The target is a fibronectin type-III domain-containing protein from an Actinomycetes bacterium, and the sequence shown may be just one of its domains.

Target sequence: MATVLLVAGVHAQAAPALAHSAEAGSRPAPATDVRASRGELGEPRTVVVRWTAPVDADVVPVKEYEIRIKRVKDDRVTSSGLIRVGWRQDSVELLLRRGTKYAFVVVPRTADGYSRRSTLSNAVRSQ

Starting minibinder, 67 residues: MTEEEVFRVGRFLARKYKDAENIPEEETVEMDGHLYSVQFSYDDDGDLIATVKPKDSSKIYAVYEND

The two are predicted to dock like this:
Amino acid sequence: MATVLLVAGVHAQAAPALAHSAEAGSRPAPATDVRASRGELGEPRTVVVRWTAPVDADVVPVKEYEIRIKRVKDDRVTSSGLIRVGWRQDSVELLLRRGTKYAFVVVPRTADGYSRRSTLSNAVRSQ
Amino acid sequence: MTEEEVFRVGRFLARKYKDAENIPEEETVEMDGHLYSVQFSYDDDGDLIATVKPKDSSKIYAVYEND
């Protein structure tokens, strides 16, 4: 009766908390909400990449973020370099090739290795 | 420093290491009184990129040898 509903409720309540605590040694959580925007008006080549730190960063400290730069041309997405920034950052301002379309993946690095990678950001043209 | 100065640092280092057997993970360079932290990576075409961060700026510049 009420016991069955409480058991289901408890399992449902525990599931969100267990998303990041599945096992010791599992890959750390990804950075999220990875977004790119063009720089201010009159700022050629400028792209700003923003992200949110992993939900488990207070338990599995981030050492640094690896920003993977992807060029988007026609129907291809290719690697166009990478940059590593410090763990305190949640954004970076990049000057890239003019008039080129880019998208980004952000990957935290921890003492336990790379976290799961983010999804690819929206694409922006560097202008 | 100016954007042109930063690109000059990047081009210089990209050219220096383009055919090198070993490339440092990071290099600190002083040029015209400014300090730069430079990291290296390759694109999918195999071209070397110098990512230049001037110590006195929050901006990072991705520079190829011919940029």
């Amino acid at each position: 009766m009420a016991t069955v509903l409480l058991v289901a409720g408890v399992h449902a309540q525990a599931a969100p908390a267990l998303a990041h605590s599945a096992e010791a040694g599992s890959r750390p959580a990804p950075a999220t909400d990875v977004r790119a925007s063009r720089g201010e008006l009159g700022e050629p080549r400028t792209v700003v990449v923003r992200w949110t730190a992993p939900v488990d960063a207070d338990v599995v400290p981030v050492k640094e973020y690896e920003i993977r730069i992807k060029r988007v041309k026609d129907d291809r997405v290719t690697s166009s370099g990478l940059i590593r920034v410090g763990w305190r950052q949640d954004s970076v301002e990049l000057l890239l090739r003019r008039g080129t379309k880019y998208a980004f993946v952000v990957v935290p690095r921890t003492a336990d290795g790379y976290s799961r990678r983010s999804t690819l950001s929206n694409a922006v043209r560097s202008q | 420093m100016t954007e042109e100065e930063v690109f000059r640092v990047g081009r210089f280092l990209a050219r220096k290491y383009k055919d090198a057997e070993n490339i440092p993970e990071e290099e600190t360079v002083e040029m015209d009184g400014h300090l730069y932290s430079v990291q290296f990576s390759y694109d999918d075409d195999g071209d070397l990129i110098a990512t230049v961060k001037p110590k006195d700026s929050s901006k990072i510049y991705a520079v190829y040898e011919n940029d």

The site centers on two stretches of target strand, Thr78 to Arg84 and Val92 to Leu95, with Arg45 and Arg97 in nearby loops. The binder's second strand hydrogen-bonds to the first stretch, and its fourth strand pairs with the second. Every structure and binding outcome here is computed, not measured. Each variant is compared with the baseline, the best design so far.

## Variant 1: Ile60Val/Tyr64His/Asp67Arg

Binder Ile60 packs against the target's Ile83, Val92 and Leu94, while Tyr64 rests on target Arg97 and Asp67 forms a salt bridge with it. The substitutions are predicted to reduce affinity sharply, and no reliable pose emerges. Placing an arginine near Arg97 may cause repulsion, but the three effects cannot be separated.

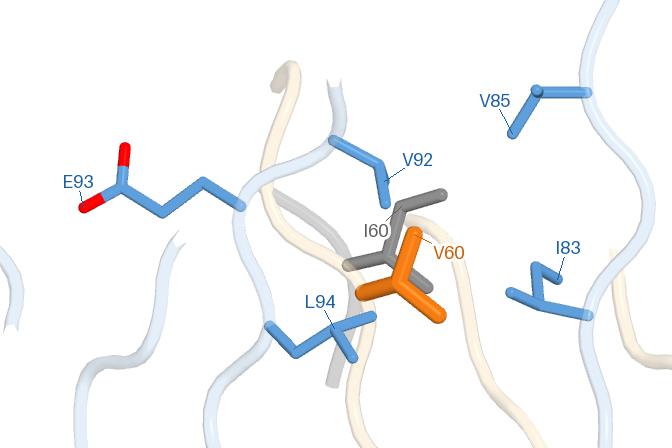
Ile60Val near target Ile83, Val92 and Leu94, with the old side chain gray, the new one orange and target residues blue. Here and below, any dashes link polar atoms that lie close in one sampled model; the text counts only contacts that most of the models share.

## Variant 2: Asp43Glu/Ile49Val/Lys59Tyr

Binder Asp43 and Ile49 both touch target Ser80, and Lys59 lies against target Glu93 and Leu95. Here is the computed call: binding is far down. The pose is uncertain, though losing a positive charge beside Glu93 could contribute.

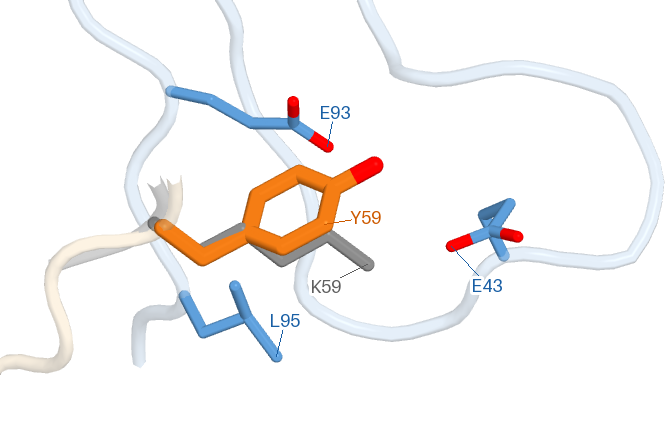
Lys59Tyr, overlaid on the baseline pose, near target Glu43, Glu93 and Leu95.

## Variant 3: Tyr64Phe

Binder Tyr64 packs against target Arg97. As a variant of the baseline, Tyr64Phe is predicted to be a much weaker binder, with no dependable placement. Only a hydroxyl is removed, suggesting that this polar group matters, although the starting contacts do not show how.

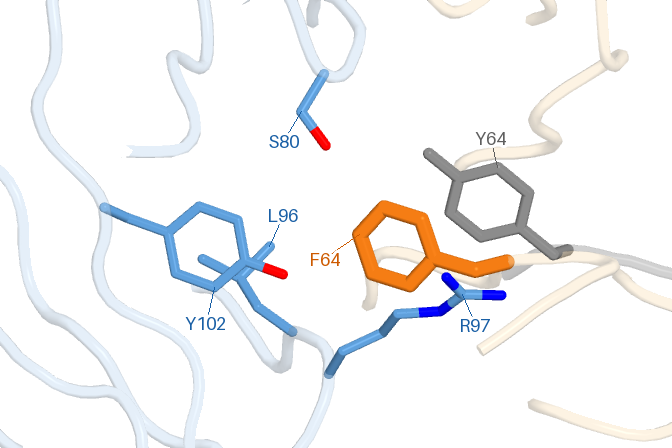
Tyr64Phe, overlaid on the baseline pose, near target Leu96 and Arg97.

## Variant 4: Asp44Glu

Binder Asp44 touches target Thr78 and Ser79 and hydrogen-bonds to the Ser79 backbone. The substitution reduces predicted affinity and leaves the pose unresolved. The charge is unchanged, so the extra length may be awkward in this setting.

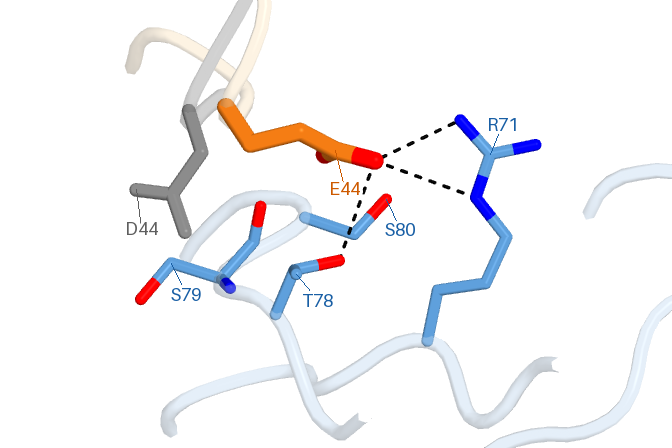
Asp44Glu beside target Arg71, Thr78, Ser79 and Ser80.

## Variant 5: Glu25Thr

Binder Glu25, in a loop, only grazes target Arg84. The prediction for Glu25Thr is that binding is down, with no convincing pose. An acid may help attract the arginine even without close contact.

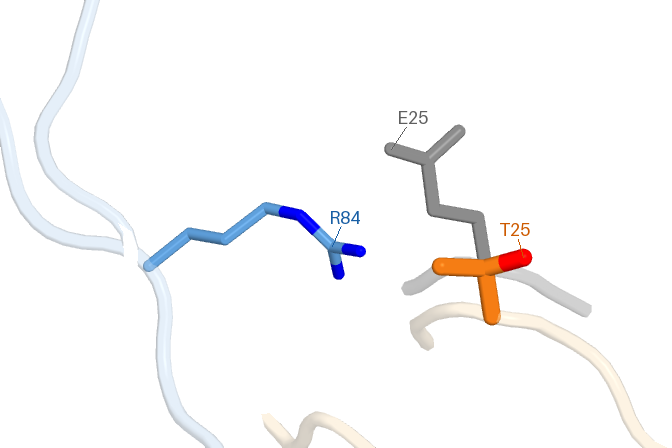
Glu25Thr near target Arg84.

## Variant 6: Ser58Val

Binder Ser58 makes marginal contact with target Glu93. The valine variant is modelled as a far weaker binder and cannot be placed reliably. So faint a contact does not explain the loss, though a branched, nonpolar residue may suit this loop poorly.

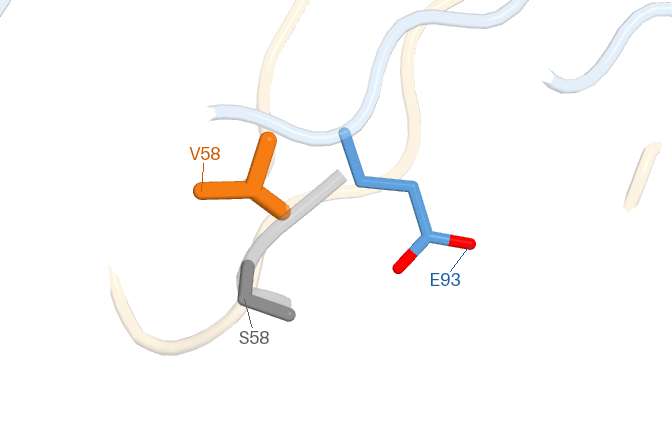
Ser58Val, overlaid on the baseline pose, near target Glu93.

## Variant 7: Glu25Arg/Tyr42Lys/Ser58Val

All three binder positions are peripheral: Glu25 brushes target Arg84, Tyr42 brushes Ser79 and Gly81, and Ser58 brushes Glu93. Together the substitutions reduce expected affinity, and the pose is again uncertain. Arg25 could repel Arg84, yet the drop is smaller than with Ser58Val alone, for reasons that remain unclear.

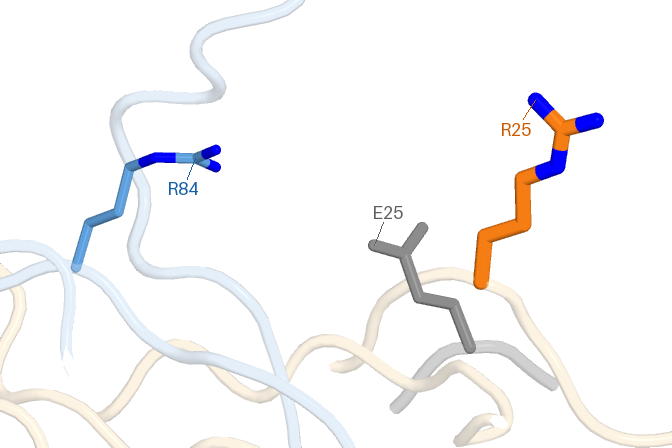
Glu25Arg near target Arg84.

## Variant 8: Ser41Leu/Ser58Ala/Lys59Asn

Binder Ser41 sits against target Gly81 and hydrogen-bonds to the Leu82 backbone. Ser58 lightly touches target Glu93, and Lys59 packs against Glu93 and Leu95. The computed call is that binding is steeply down, without a trustworthy pose. Leucine cannot supply serine's side-chain hydrogen bond, one possible cause among the three changes.

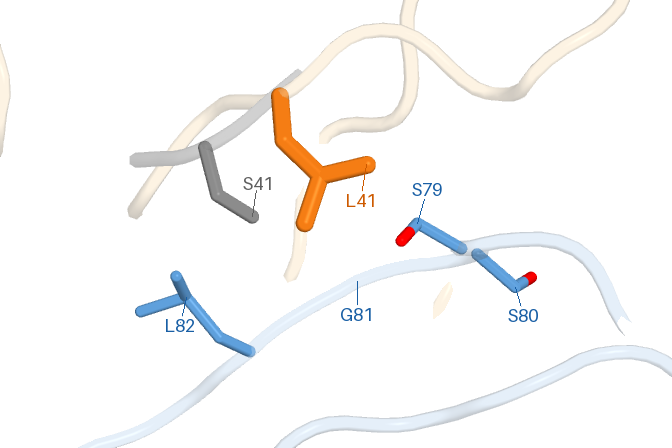
Ser41Leu beside target Ser79 to Leu82.

## Variant 9: Asp44Ser

Binder Asp44 lies against target Thr78 and Ser79, bonding to the latter's backbone. Asp44Ser is predicted to be a stronger binder and becomes the baseline. Serine keeps both hydrogen bonds to Ser79 but gives up the packing, and binder Ile49 eases away from target Ser80. A small, neutral residue may make the same bonds at a lower cost in shed water, but no new contact explains the gain.

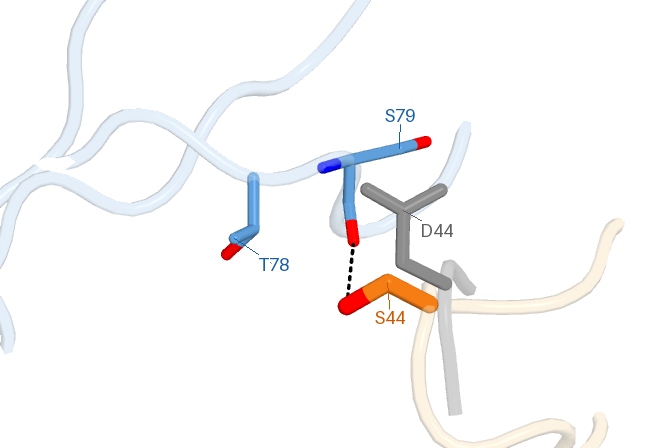
Asp44Ser beside target Thr78 and Ser79.

## Variant 10: Ser58Lys

Binder Ser58 sits at the fringe of target Glu93. The substitution is predicted to be about neutral for affinity and is not kept. Lysine also just skims Glu93 and forms no salt bridge, suggesting that this position tolerates a flexible polar residue without profiting from its charge.

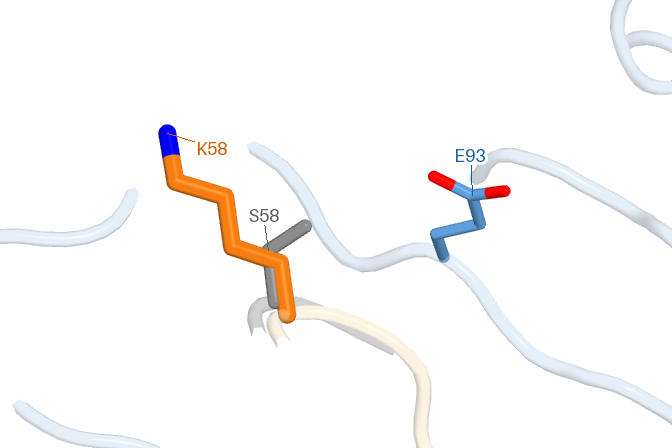
Ser58Lys near target Glu93.

## Variant 11: Asp43Trp

Binder Asp43 packs against target Ser80. Here is the prediction for Asp43Trp: binding is far down. Tryptophan reaches the target's Ile69, Arg71, Ser80 and Gly81, but the pose shifts. Binder Ser44 gains bonds to Ser80 and Phe7 meets Leu95, while Gln39 loses its hold on Arg84 and Ser41 leaves Gly81. The ring probably wins its contacts by displacing the second strand.

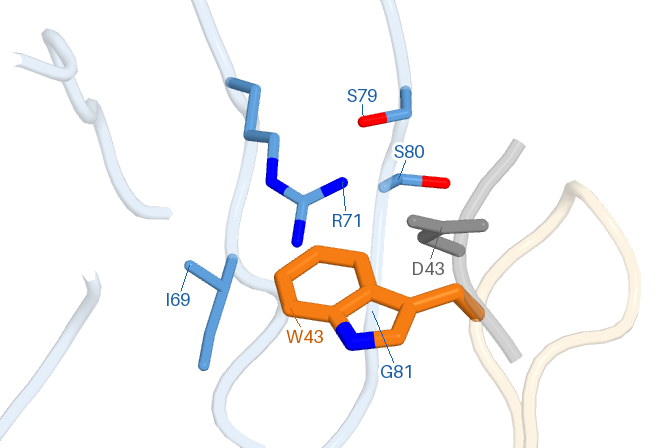
Asp43Trp among target Ile69, Arg71, Ser80 and Gly81.

## Variant 12: Asp43Glu/Ile49Phe/Lys59Tyr

Binder Asp43 touches target Ser80, Ile49 now only grazes Ser80 and Gly81, and Lys59 lies against Glu93 and Leu95. This variant is expected to bind much more weakly and has no reliable pose. It shares Asp43Glu/Lys59Tyr with variant 2, which casts suspicion on that pair without clearing either change at position 49.

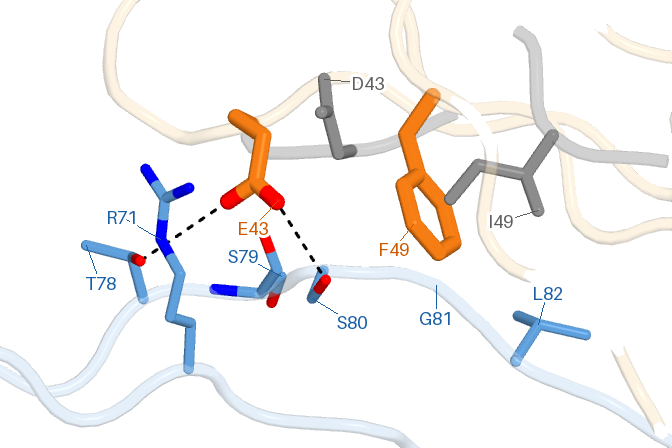
Asp43Glu/Ile49Phe beside target Arg71 and Thr78 to Leu82.

## Variant 13: Glu3Arg

In this baseline, Glu3 of the binder's helix has only a glancing contact with target Leu95. The substitution reduces predicted affinity, even though arginine packs more closely against Leu95. The likely cost is a positive charge near target Arg45.

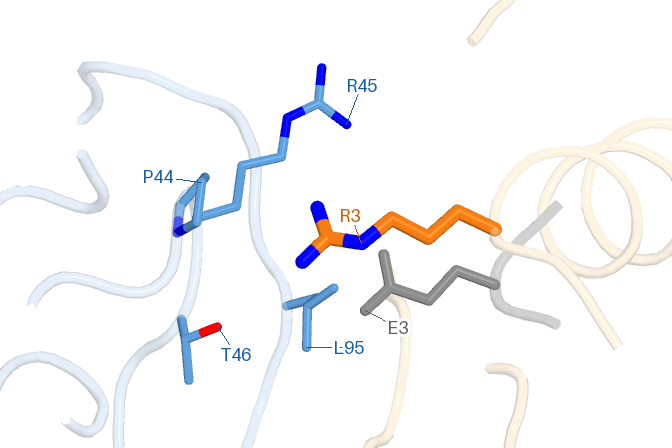
Glu3Arg near target Arg45, Thr46 and Leu95.

## Variant 14: Phe7Tyr/Lys59Arg/Tyr61Glu

Binder Phe7 packs against target Arg45, Lys59 against Glu93 and Leu95, and Tyr61 against Leu95. By computation, binding is sharply down and the pose is indeterminate. Tyr61Glu is the least conservative change, replacing a ring with a charge beside a leucine, but it is not tested alone.

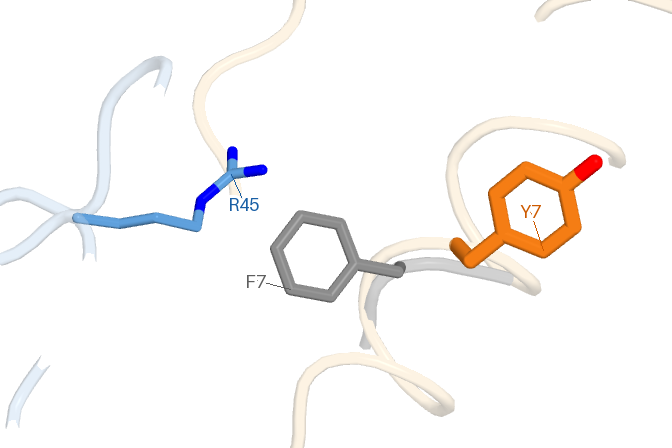
Phe7Tyr, overlaid on the baseline pose, near target Arg45.

## Variant 15: Phe12Met/Ser44Glu/Thr51Trp

Binder Phe12 has no consistent target contact, Ser44 bonds to the backbone of target Ser79, and Thr51 touches target Ile83. The variant is predicted to be a much stronger binder, and all three substitutions enter the baseline.

Trp51 spans the target's Ile69, Ile83 and Leu96, a hydrophobic patch that threonine only partly reaches. Glu44 keeps the backbone pairing with Ser79, hydrogen-bonds to Ser80 and forms a salt bridge with Arg71. Binder Ala62 gains contact with Leu96, Ile60 releases Ile83 and Leu94, and Met12 has no regular contact. Because Glu44 alone scored below the start in variant 4, covering the patch is the more plausible driver, though no substitution is isolated here.

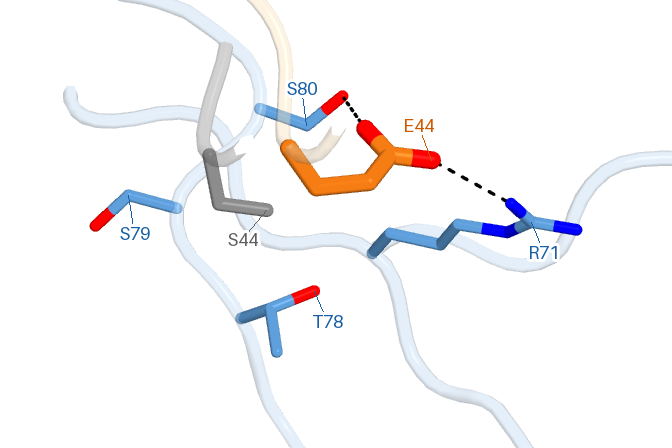
Ser44Glu beside target Arg71, Thr78, Ser79 and Ser80.

## Variant 16: Glu44Asp/Trp51Phe/Lys59Thr

Binder Glu44 engages target Arg71, Ser79 and Ser80, Trp51 covers Ile69, Ile83 and Leu96, and Lys59 touches Glu93. The substitutions leave predicted affinity about level, so the baseline stays.

Asp44 loses the salt bridge and returns to target Thr78 and Ser79. Phe51 covers Ile69, Gly81 and Ile83, and Thr59 still touches Glu93. Binder Glu25 gains a salt bridge with Arg84, Ile49 and Ile60 regain some packing, and Ser41 loses its own. These changes may offset one another, but either aromatic ring appears to serve at 51.

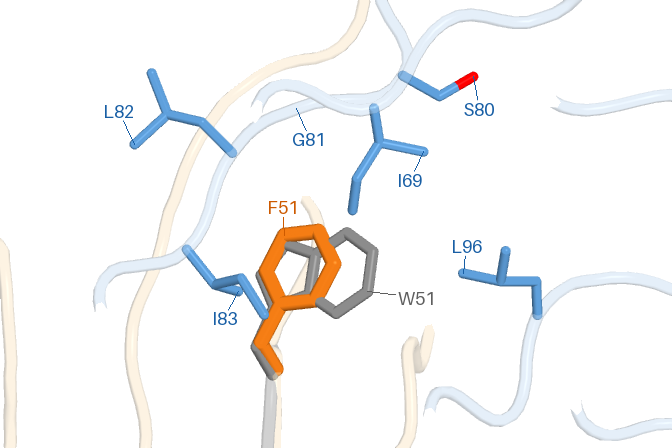
Trp51Phe among target Ile69, Gly81, Ile83 and Leu96.

## Variant 17: Glu25Asp/Gln39Leu/Tyr42Ser

Binder Gln39 packs against target Ile83 and Arg84 and hydrogen-bonds to the Arg84 backbone. Glu25 skims Arg84, and Tyr42 skims Ser80 and Gly81. The modelled call is that binding is far down.

Leu39 retains only Ile83, Asp25 has no lasting contact, and Ser42 remains peripheral. Binder Ser41 trades its Leu82 bond for one to Ser80, and Glu3 loses a salt bridge with Arg45, although Asp43 gains one with Arg71. Losing the bonds to Leu82 and Arg84 probably loosens the second strand.

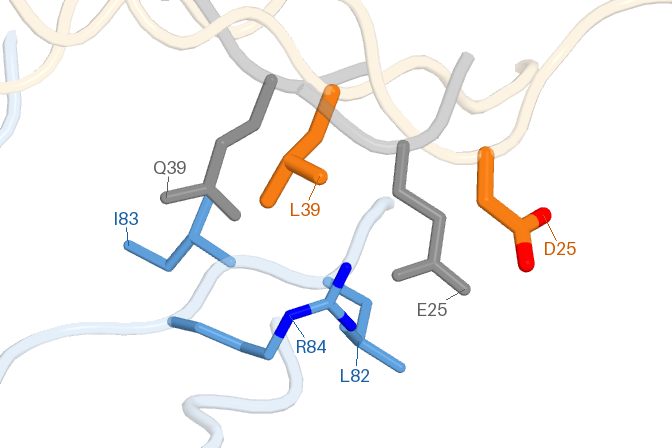
Gln39Leu and Glu25Asp near target Leu82, Ile83 and Arg84.

## Variant 18: Ser41Ile

Binder Ser41 packs against target Gly81 and Leu82 and bonds to the Leu82 backbone. Ser41Ile is predicted to be a far weaker binder. Isoleucine touches Ser80 and Gly81 but lacks that bond, and binder Gln39 loses its bond to Arg84. Target Arg45 exchanges binder Glu3 for Phe7, Ala62 and Asp67. Together with variant 8, this suggests that position 41 needs a small hydrogen-bonding side chain.

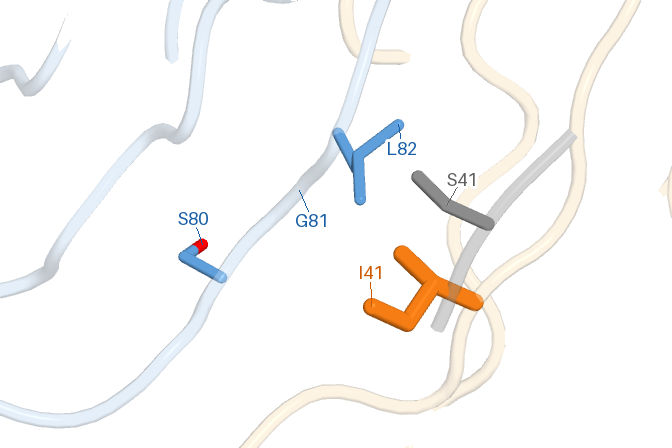
Ser41Ile beside target Ser80, Gly81 and Leu82.

## Variant 19: Glu3Gln/Gln39Leu/Phe40His

Binder Glu3 forms a salt bridge with target Arg45, Gln39 holds Ile83 and Arg84, and Phe40 grazes Leu82. The substitutions greatly reduce predicted affinity. Gln3 merely brushes Leu95, Leu39 keeps only Ile83, and His40 makes no stable contact. Binder Ser41 loses Gly81 and Leu82, despite gains elsewhere such as a Glu25 salt bridge to Arg84. Both Gln39Leu variants lose the same two hydrogen bonds, which implicates that substitution without isolating it.

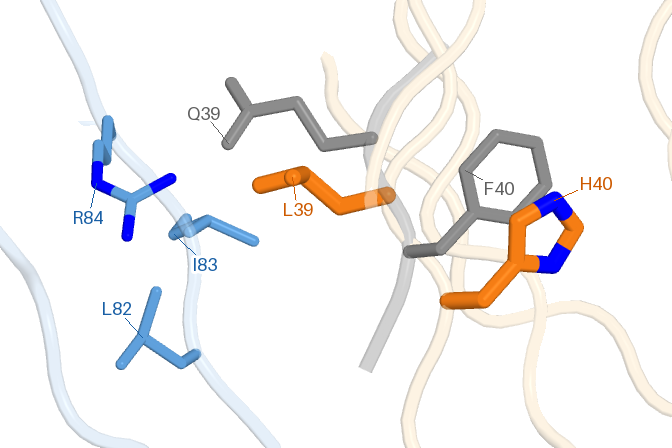
Gln39Leu/Phe40His near target Leu82, Ile83 and Arg84.

## What the target asks of a binder

The best design is variant 15, which differs from the start by Phe12Met/Asp44Glu/Thr51Trp. Its modelled interface is confident, and it is predicted to bind far better than the start.

Final sequence: MTEEEVFRVGRMLARKYKDAENIPEEETVEMDGHLYSVQFSYDEDGDLIAWVKPKDSSKIYAVYEND

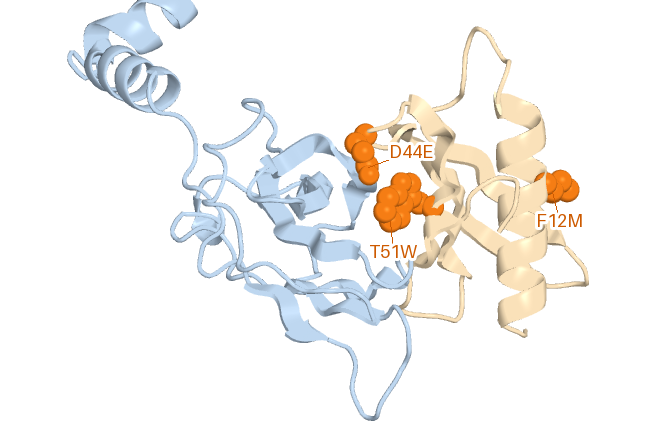
The final complex, with the target pale blue, the binder pale orange and side chains that differ from the start as orange spheres.

The predictions favor a binder that hydrogen-bonds to both target strands and covers the hydrophobic patch with an aromatic residue at 51, either tryptophan or phenylalanine. Binder Gln39 and Ser41 supply polar groups to the backbone of target Arg84 and Leu82. Position 44 pairs with target Ser79 and accepts serine, aspartate or glutamate, depending on its surroundings. Binder Ile60 and Ala62 pair with target Glu93 and Leu95, while Phe7 and Tyr61 cover the Leu95 side chain.

Around this core, the predictions favor acids at binder positions 3, 25 and 67, near target Arg45, Arg84 and Arg97, and tyrosine at 64, though the evidence for Asp67 comes from a combined variant. They argue against nonpolar residues at 39 and 41, a bulky ring at 43, valine at 58 and positive charges facing the target's arginines. Added contacts seem worthwhile only when the strand hydrogen bonds survive.